# Tuning a minibinder against the toxin RelE

This site on RelE sets a mixed chemical problem: charged lysines and a glutamate lie among small alanines and bulkier nonpolar residues on a mostly helical surface. Covering nonpolar atoms is generally favorable, but stripping water from charged groups has a cost, and a binder must manage both.

The target is the addiction module toxin RelE from unclassified Candidatus Omnitrophota, and the binder is a helical protein of 91 residues. None of these designs has been made or assayed, so all structures and outcomes are computed predictions.

Target sequence: MEKRIFDTYYYIDEQGYSPVKEFIFRLNKKEKAKIKAYINELRMLGHNLRRPMADYLGEGIYELRPKHNRVFYFFYLRTGIVFVHAIHKKTKKIPPSDIQICLKRKNQIELEEKYIEKTELEVKYGKN

Starting binder: QITVLELLEFYIYIGGYEFYRFIILLNEVIRRLARNPNLTDDERDDLEFLRHVRRTMREFAREDAERGDEEAREIFRLLDRYEREDEEEQQ

Computed backbone of the complex, before any changes:
């Protein structure tokens, strides 16, 4: 298993608003800790993070699966991960409209780098 | 007695690897959850995730040990023992 530490980014719109950042901000303390722990695993494992923690949805879109929340992402610039959408999952299937949102945002980012912002979720661990 | 929340916050703080103290606490929490016959759905999800974290750390330790890292070999032995004990207790 190869260890990699991926940089993580949020999608942001023209006004600088990140739907994923806002989604995480509104969660309770335990839910925030779980999503951040899952993101930490994702940063370390990259493409090797698999079910039940993550899954591939096609067309470069992946889902992170902390309990009943879903955070959607794609891999960017070899060592980056961009979080493009998040939902509280109410049904067994991801709604097609949510997939379309992910694809639209991915395409925007691939055309212009201005639609991303580095996350505050990265922990430089280190030595202390 | 550390809670699941405190353990997750510690995991986030250290960036997901290498502290011997974290490994001990991780295993204590896994053992506590695994032995509780009355887990909530949330606690069952926590247990599944924490077992995944332990397994990931063991695999990374194995890789580093194979490259000659002696500290990683001790970490691998500890994590491997913990997994075997966990499996035996589930029988």
């Amino acid at each position: 298993m190869e260890k990699r530490i991926f940089d993580t980014y949020y999608y942001i719109d023209e006004q600088g608003y990140s739907p994923v950042k806002e989604f995480i901000f509104r969660l309770n303390k335990k839910e925030k800790a779980k999503i951040k722990a899952y993101i930490n695993e994702l940063r370390m494992l990259g493409h090797n993070l698999r079910r039940p923690m993550a899954d591939y949805l096609g067309e470069g879109i992946y889902e992170l699966r902390p309990k009943h929340n879903r955070v959607f992402y794609f891999f960017y610039l070899r060592t980056g991960i961009v979080f493009v959408h998040a939902i509280h999952k109410k049904t067994k299937k991801i709604p097609p409209s949510d997939i379309q949102i992910c694809l639209k945002r991915k395409n925007q980012i691939e055309l212009e780098e201005k639609y991303i912002e580095k996350t505050e979720l990265e922990v430089k661990y280190g030595k202390n | 007695q550390i809670t699941v929340l405190e353990l997750l916050e510690f995991y986030i703080y250290i960036g997901g690897y290498e502290f011997y103290r974290f490994i001990i606490l991780l295993n204590e929490v896994i053992r506590r959850l695994a032995r509780n016959p009355n887990l909530t759905d949330d606690e069952r999800d926590d247990l599944e995730f924490l077992r995944h974290v332990r397994r990931t750390m063991r695999e990374f330790a194995r890789e580093d040990a194979e490259r000659g890292d002696e500290e990683a070999r001790e970490i691998f032995r500890l994590l491997d023992r913990y997994e075997r004990e966990d499996e035996e207790e589930q029988q």

Each trial mutates the parent, meaning the best binder so far, and is compared with it.

## Trial 1: D42->L

Binder D42, in helix 3, forms salt bridges with target K30, K34 and K67. Carrying D42->L, the binder is predicted to attach less firmly. Leucine still rests against target K67 but cannot pair with any of the lysines, which probably accounts for the loss. The parent stays.

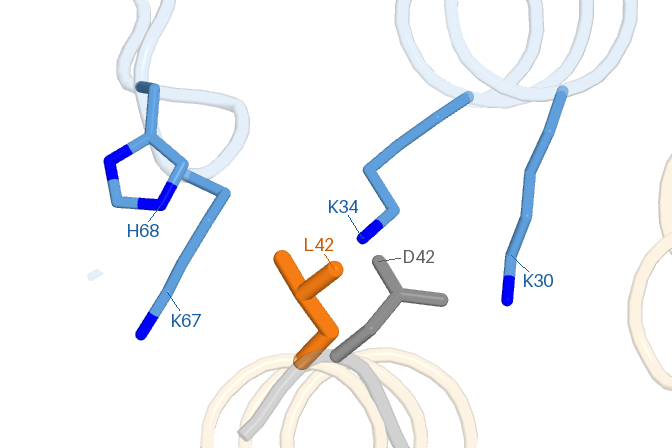
D42->L beside target K30, K34 and K67, with the old side chain gray, the new one orange and target residues blue. These views use one predicted model apiece and draw its polar contacts as dashes; the text goes by what most predictions agree on, which may be fewer bonds.

## Trial 2: F19->R and F60->V

Binder F19, in helix 2, has no steady target contact, while F60, in helix 3, lies against target M1, M44 and L45. Applied to the parent, F19->R with F60->V is computed to be binding-neutral. The arginine finds no partner, and the valine only grazes target K3 and M44, suggesting that the ring at 60 is dispensable. Neither mutation is kept.

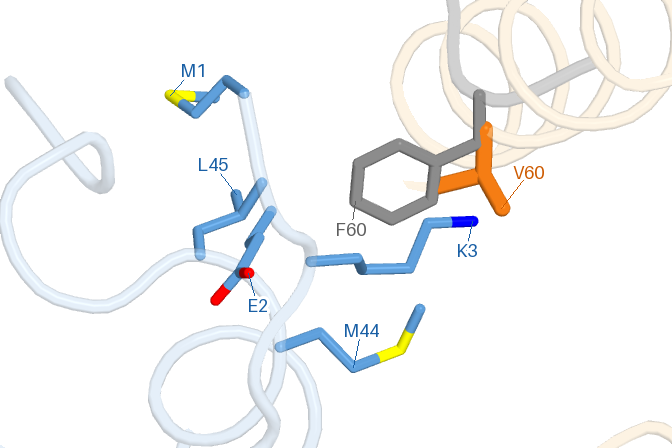
F60->V with target M1, K3, M44 and L45.

## Trial 3: D46->E and D64->E

In binder helix 3, D46 pairs with target K30 and K34, and D64 has no lasting partner. Once both become glutamate, the binder is expected to grip far more loosely than the parent. The model cannot place this variant reliably. An extra methylene may push the charge at 46 out of register with the lysines, though either mutation could be responsible. Both are dropped.

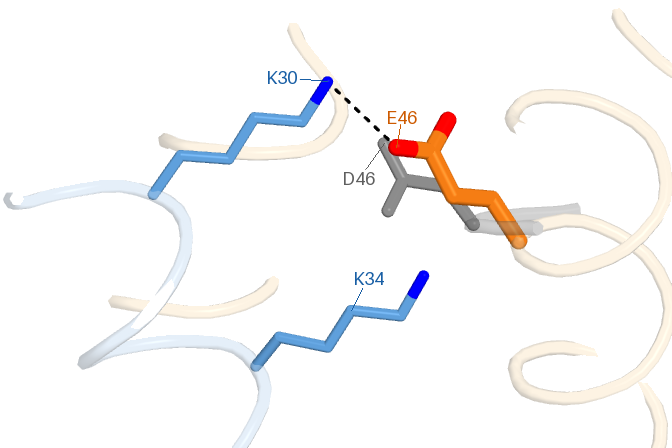
D46->E with target K30 and K34.

## Trial 4: G15->I and F60->I

Binder G15, in a loop, brushes target V123 and Y125, and binder F60 covers target M1, M44 and L45. When G15->I and F60->I are applied, predicted contact with the target weakens greatly. No dependable bound structure emerges. A branched side chain may strain a turn suited to glycine, but the two effects are not separated. The parent stands.

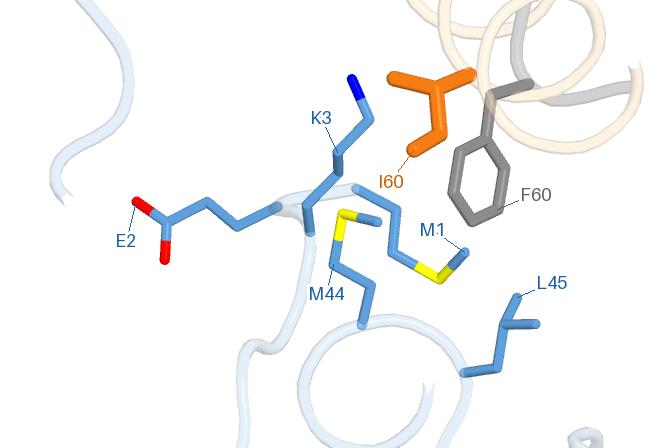
F60->I with target M1, M44 and L45.

## Trial 5: F49->M and T56->Q

In helix 3, binder F49 sits against target A37, Y38, E41 and M53. Binder T56 hydrogen-bonds to target E41 and touches L45. Carrying F49->M and T56->Q, the binder is predicted to attach much less firmly. Its placement becomes uncertain, perhaps because flexible chains replace both a flat ring and a short hydrogen-bond donor. The pair is discarded.

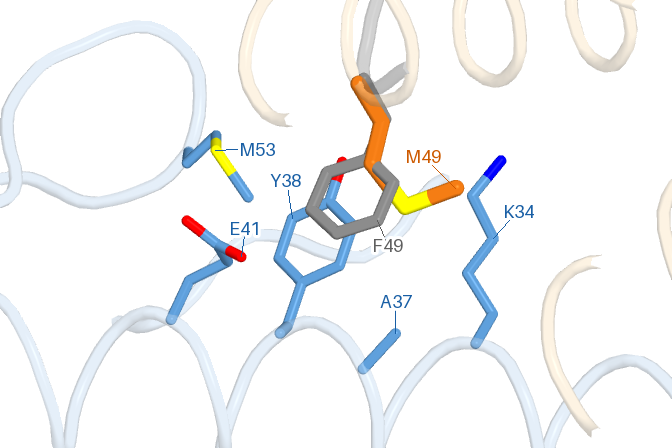
F49->M with target A37, Y38, E41 and M53.

## Trial 6: L5->M and Y11->H

In helix 1, binder L5 leans on target K29 and K30. Binder Y11 touches target A37, N40 and E41, hydrogen-bonding to the last two. Applied to the parent, L5->M with Y11->H disfavors modelled binding. Methionine keeps the same neighbors, and histidine keeps the hydrogen bonds but no longer rests on target E41. The smaller ring may fit less well, although contacts also shift elsewhere. Neither is retained.

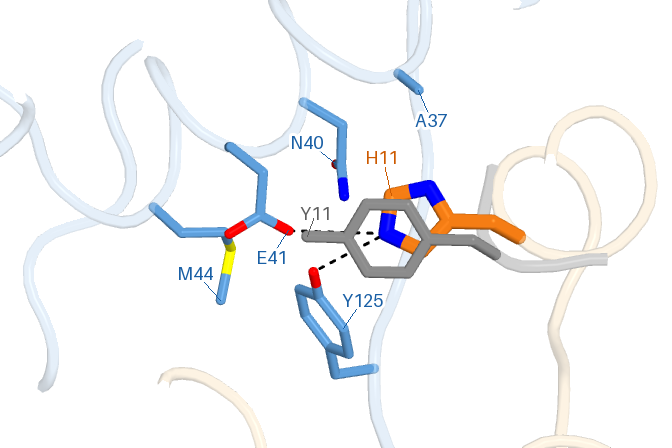
Y11->H with target A37, N40 and E41.

## Trial 7: I12->D and T56->W

Binder I12, in helix 1, covers target A33, K36 and A37, while binder T56 engages target E41 and L45. Once I12->D and T56->W are made, the expected grip is looser than the parent's. Aspartate leaves the alanine patch, and tryptophan meets target L45 and N48 without bonding to E41. Lost nonpolar cover and the lost hydrogen bond may both contribute. The parent is unchanged.

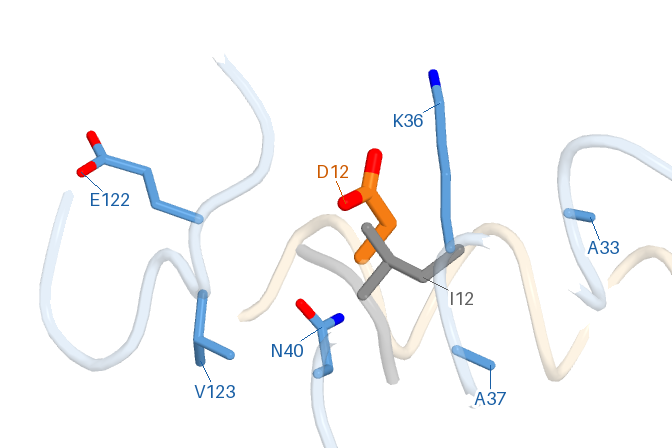
I12->D with target A33, K36, A37 and E122.

## Trial 8: Y13->E and G16->E

Binder Y13, in helix 1, and G16, in helix 2, make no steady target contact. When both become glutamate, contact with the target is predicted to strengthen. Binder E13 remains unpartnered, and E16 only skims target K127 and N128, so direct contacts explain little. Added negative charge may complement the lysine-rich target, or replacing glycine may steady helix 2. This variant becomes the parent.

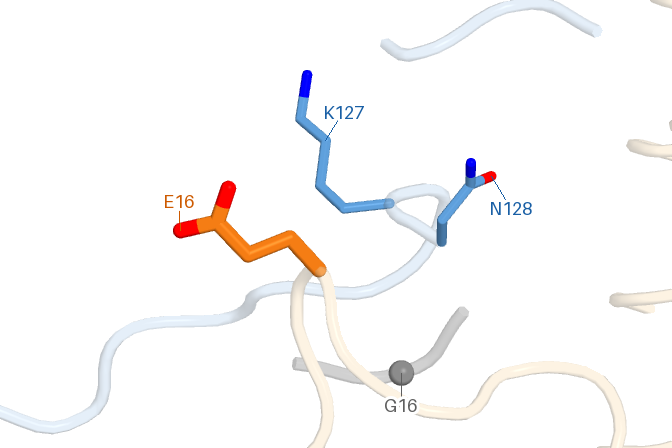
G16->E with target K127 and N128, the old binder overlaid on the new pose.

## Trial 9: F49->W

Binder F49 nestles among target A37, Y38, E41 and M53. Carrying F49->W alone, the binder is predicted to attach far less firmly. The model settles on no trustworthy arrangement. This spot probably selects for the shape of phenylalanine, since a larger aromatic ring is no substitute. F49 stays.

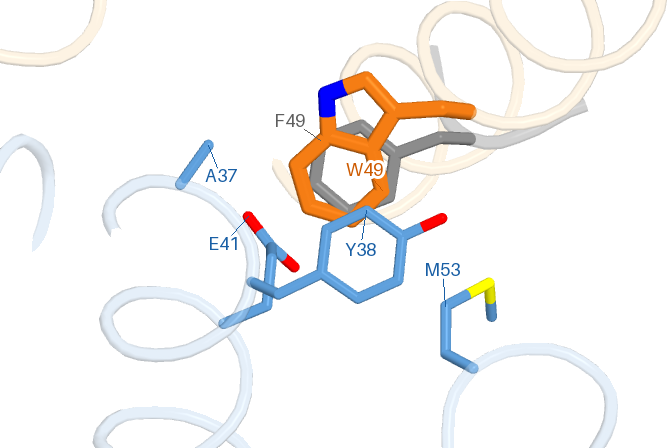
F49->W with target A37, Y38, E41 and M53.

## Trial 10: D41->W and M57->Y

Binder D41 and M57, both in helix 3, just reach target K67 and Y125, respectively. Applied to the parent, D41->W with M57->Y is binding-neutral in the model. Tryptophan lies against target K67 and H68, and tyrosine against target M44 and Y125. Extra contact at these edges apparently adds little, and neither mutation is adopted.

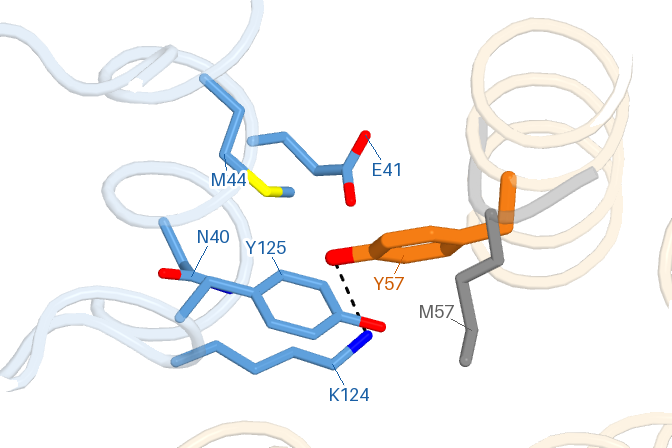
M57->Y with target M44 and Y125.

## Trial 11: M57->I and D64->F

Binder M57 grazes target Y125, and in this parent binder D64 forms a salt bridge with target K3. Once M57->I and D64->F are made, the computed grip is far looser. Isoleucine meets target Y125, while phenylalanine trades the salt bridge for contact with target N128. Lost charge or a less helix-friendly residue at 57 may matter, but the contacts hardly explain so large a drop. Both are dropped.

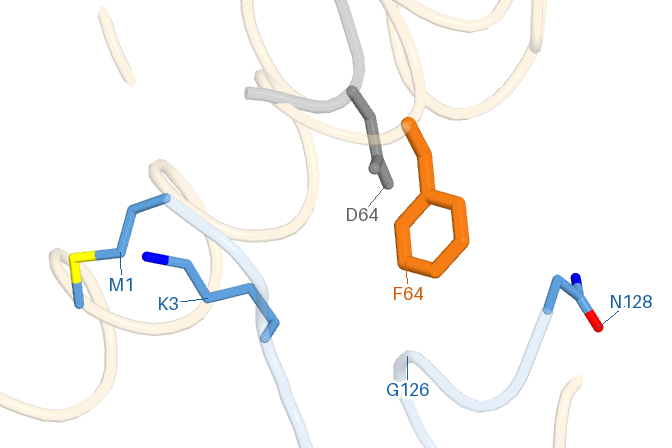
D64->F with target K3 and N128.

## Trial 12: I14->W and E48->I

Binder I14, in the loop, brushes target K124 and Y125. Binder E48, in helix 3, rests on target P52. When I14->W and E48->I are applied, predicted binding persists about unchanged. Tryptophan engages target Y125 more fully as isoleucine draws back from P52, so the effects may cancel or both be small. The parent stays.

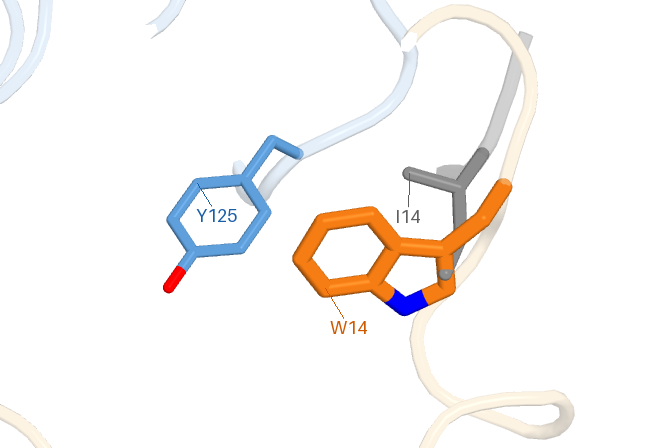
I14->W with target Y125.

## Trial 13: I12->Y and D45->W

Binder I12 now touches target K36. Binder D45, in helix 3, pairs with target K34 and touches K67. Carrying I12->Y and D45->W, the binder is expected to attach less firmly. Tyrosine adds contact with target L121, but tryptophan cannot bridge to target K34, and binder F49 loses target M53. The bulky rings may unseat helix 3. Neither is kept.

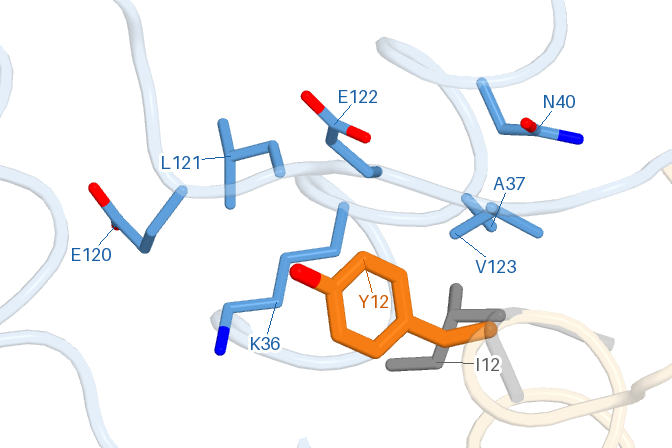
I12->Y with target K36 and L121.

## Trial 14: L5->Q

Binder L5 lies along target K29 and K30. Applied to the parent, L5->Q is predicted to be binding-neutral. Glutamine keeps only the K30 contact, so this position seems tolerant. Salt bridges from binder D45 to target K34 and from binder D46 to target K30 also lapse, suggesting that not every ion pair is essential. L5 is retained.

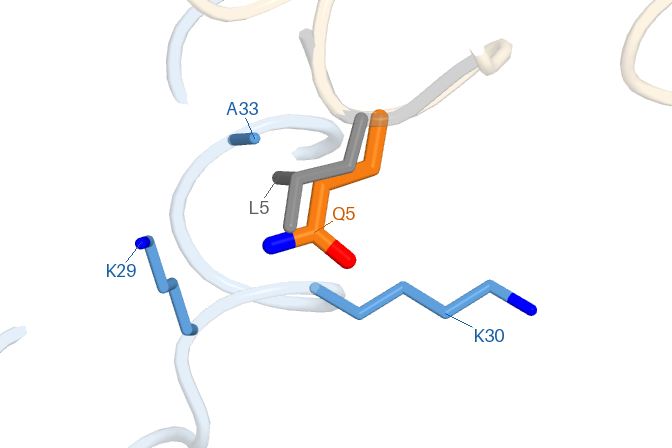
L5->Q with target K29, K30 and A33.

## Trial 15: Y17->N

Binder Y17, in helix 2, has no lasting target contact. Once Y17->N is made, the binder is expected to grip more tightly than the parent. Asparagine has no partner either, although binder T56 and F60 gain packing against target E41 and K3, respectively. The benefit is presumably indirect, perhaps through how the helices settle. N17 joins the parent.

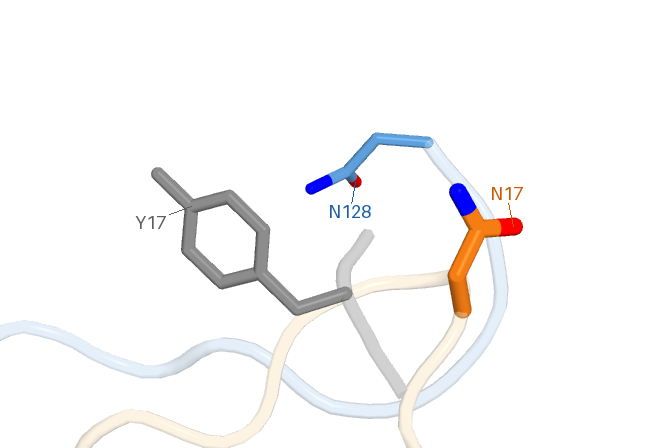
Y17->N with target N128.

## Trial 16: D42->T and D46->Y

Binder D42 and D46 both pair with target K30 and K34, and the former also reaches K67. When D42->T and D46->Y are applied, modelled contact with the target weakens sharply. No reliable complex is found. Removing both charges probably leaves the lysine cluster poorly compensated. Both aspartates stay.

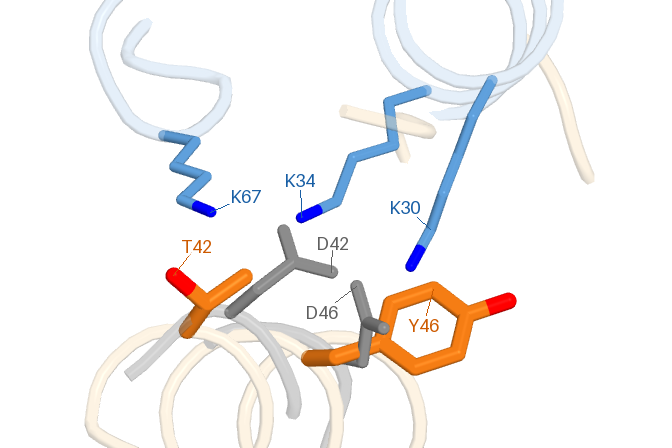
D42->T and D46->Y with target K30, K34 and K67, the variant overlaid on the parent's pose.

## Trial 17: E9->Y and F19->L

Binder E9, in helix 1, skims target K29 and A33, and binder F19 now rests on target Y125 and G126. Carrying E9->Y and F19->L, the binder is predicted to attach more firmly. Tyrosine covers target K29 and A33 and hydrogen-bonds to the K29 backbone, while leucine makes no steady contact. Binder D64 switches from target K3 to R4. The tyrosine is a plausible contributor, but is not tested alone. Both mutations are kept.

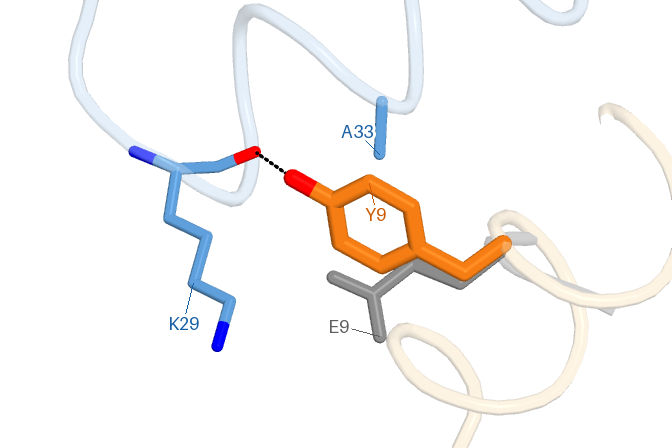
E9->Y with target K29 and A33.

## The best design

The best design combines Y13->E, G16->E, Y17->N, E9->Y and F19->L. It is predicted to bind far better than the start, with a confidently modelled interface.

Final binder: QITVLELLYFYIEIGENELYRFIILLNEVIRRLARNPNLTDDERDDLEFLRHVRRTMREFAREDAERGDEEAREIFRLLDRYEREDEEEQQ

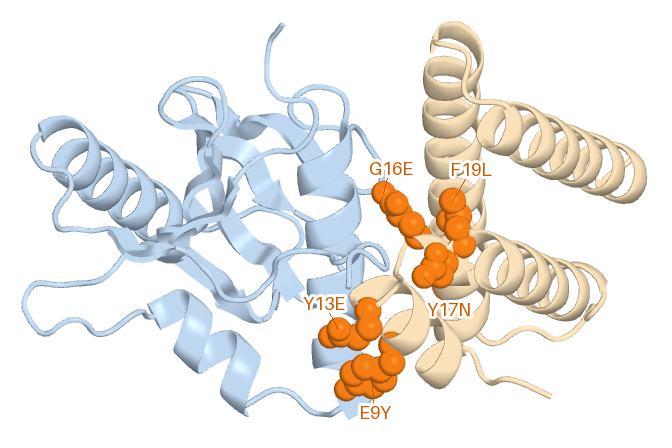
The final complex, with the target pale blue, the binder pale orange and side chains that differ from the start as orange spheres.

## What this target wants from a binder

The predictions favor short acidic side chains facing target K30, K34 and K67. The evidence is most direct for binder D42, since D45 and D46 change only in paired mutations. At the center, they favor phenylalanine at binder position 49. Nearby, binder Y11, H52 and T56 hydrogen-bond to target E41, while nonpolar binder L8 and I12 cover the surface around target A33.

Toward the binder's edges, the predictions favor E13 with E16, N17, and Y9 with L19, although only Y9 among these makes steady contact. Binder D64 supplies a further salt bridge, to target R4.

In the binder, the modelled results argue against enlarging F49 or stripping charge from the aspartate cluster. Paired mutations also suggest caution with Y11, I12, G15, T56 and D64. Tryptophans at peripheral positions 14 and 41 add contact, but the variants carrying them bring no predicted gain.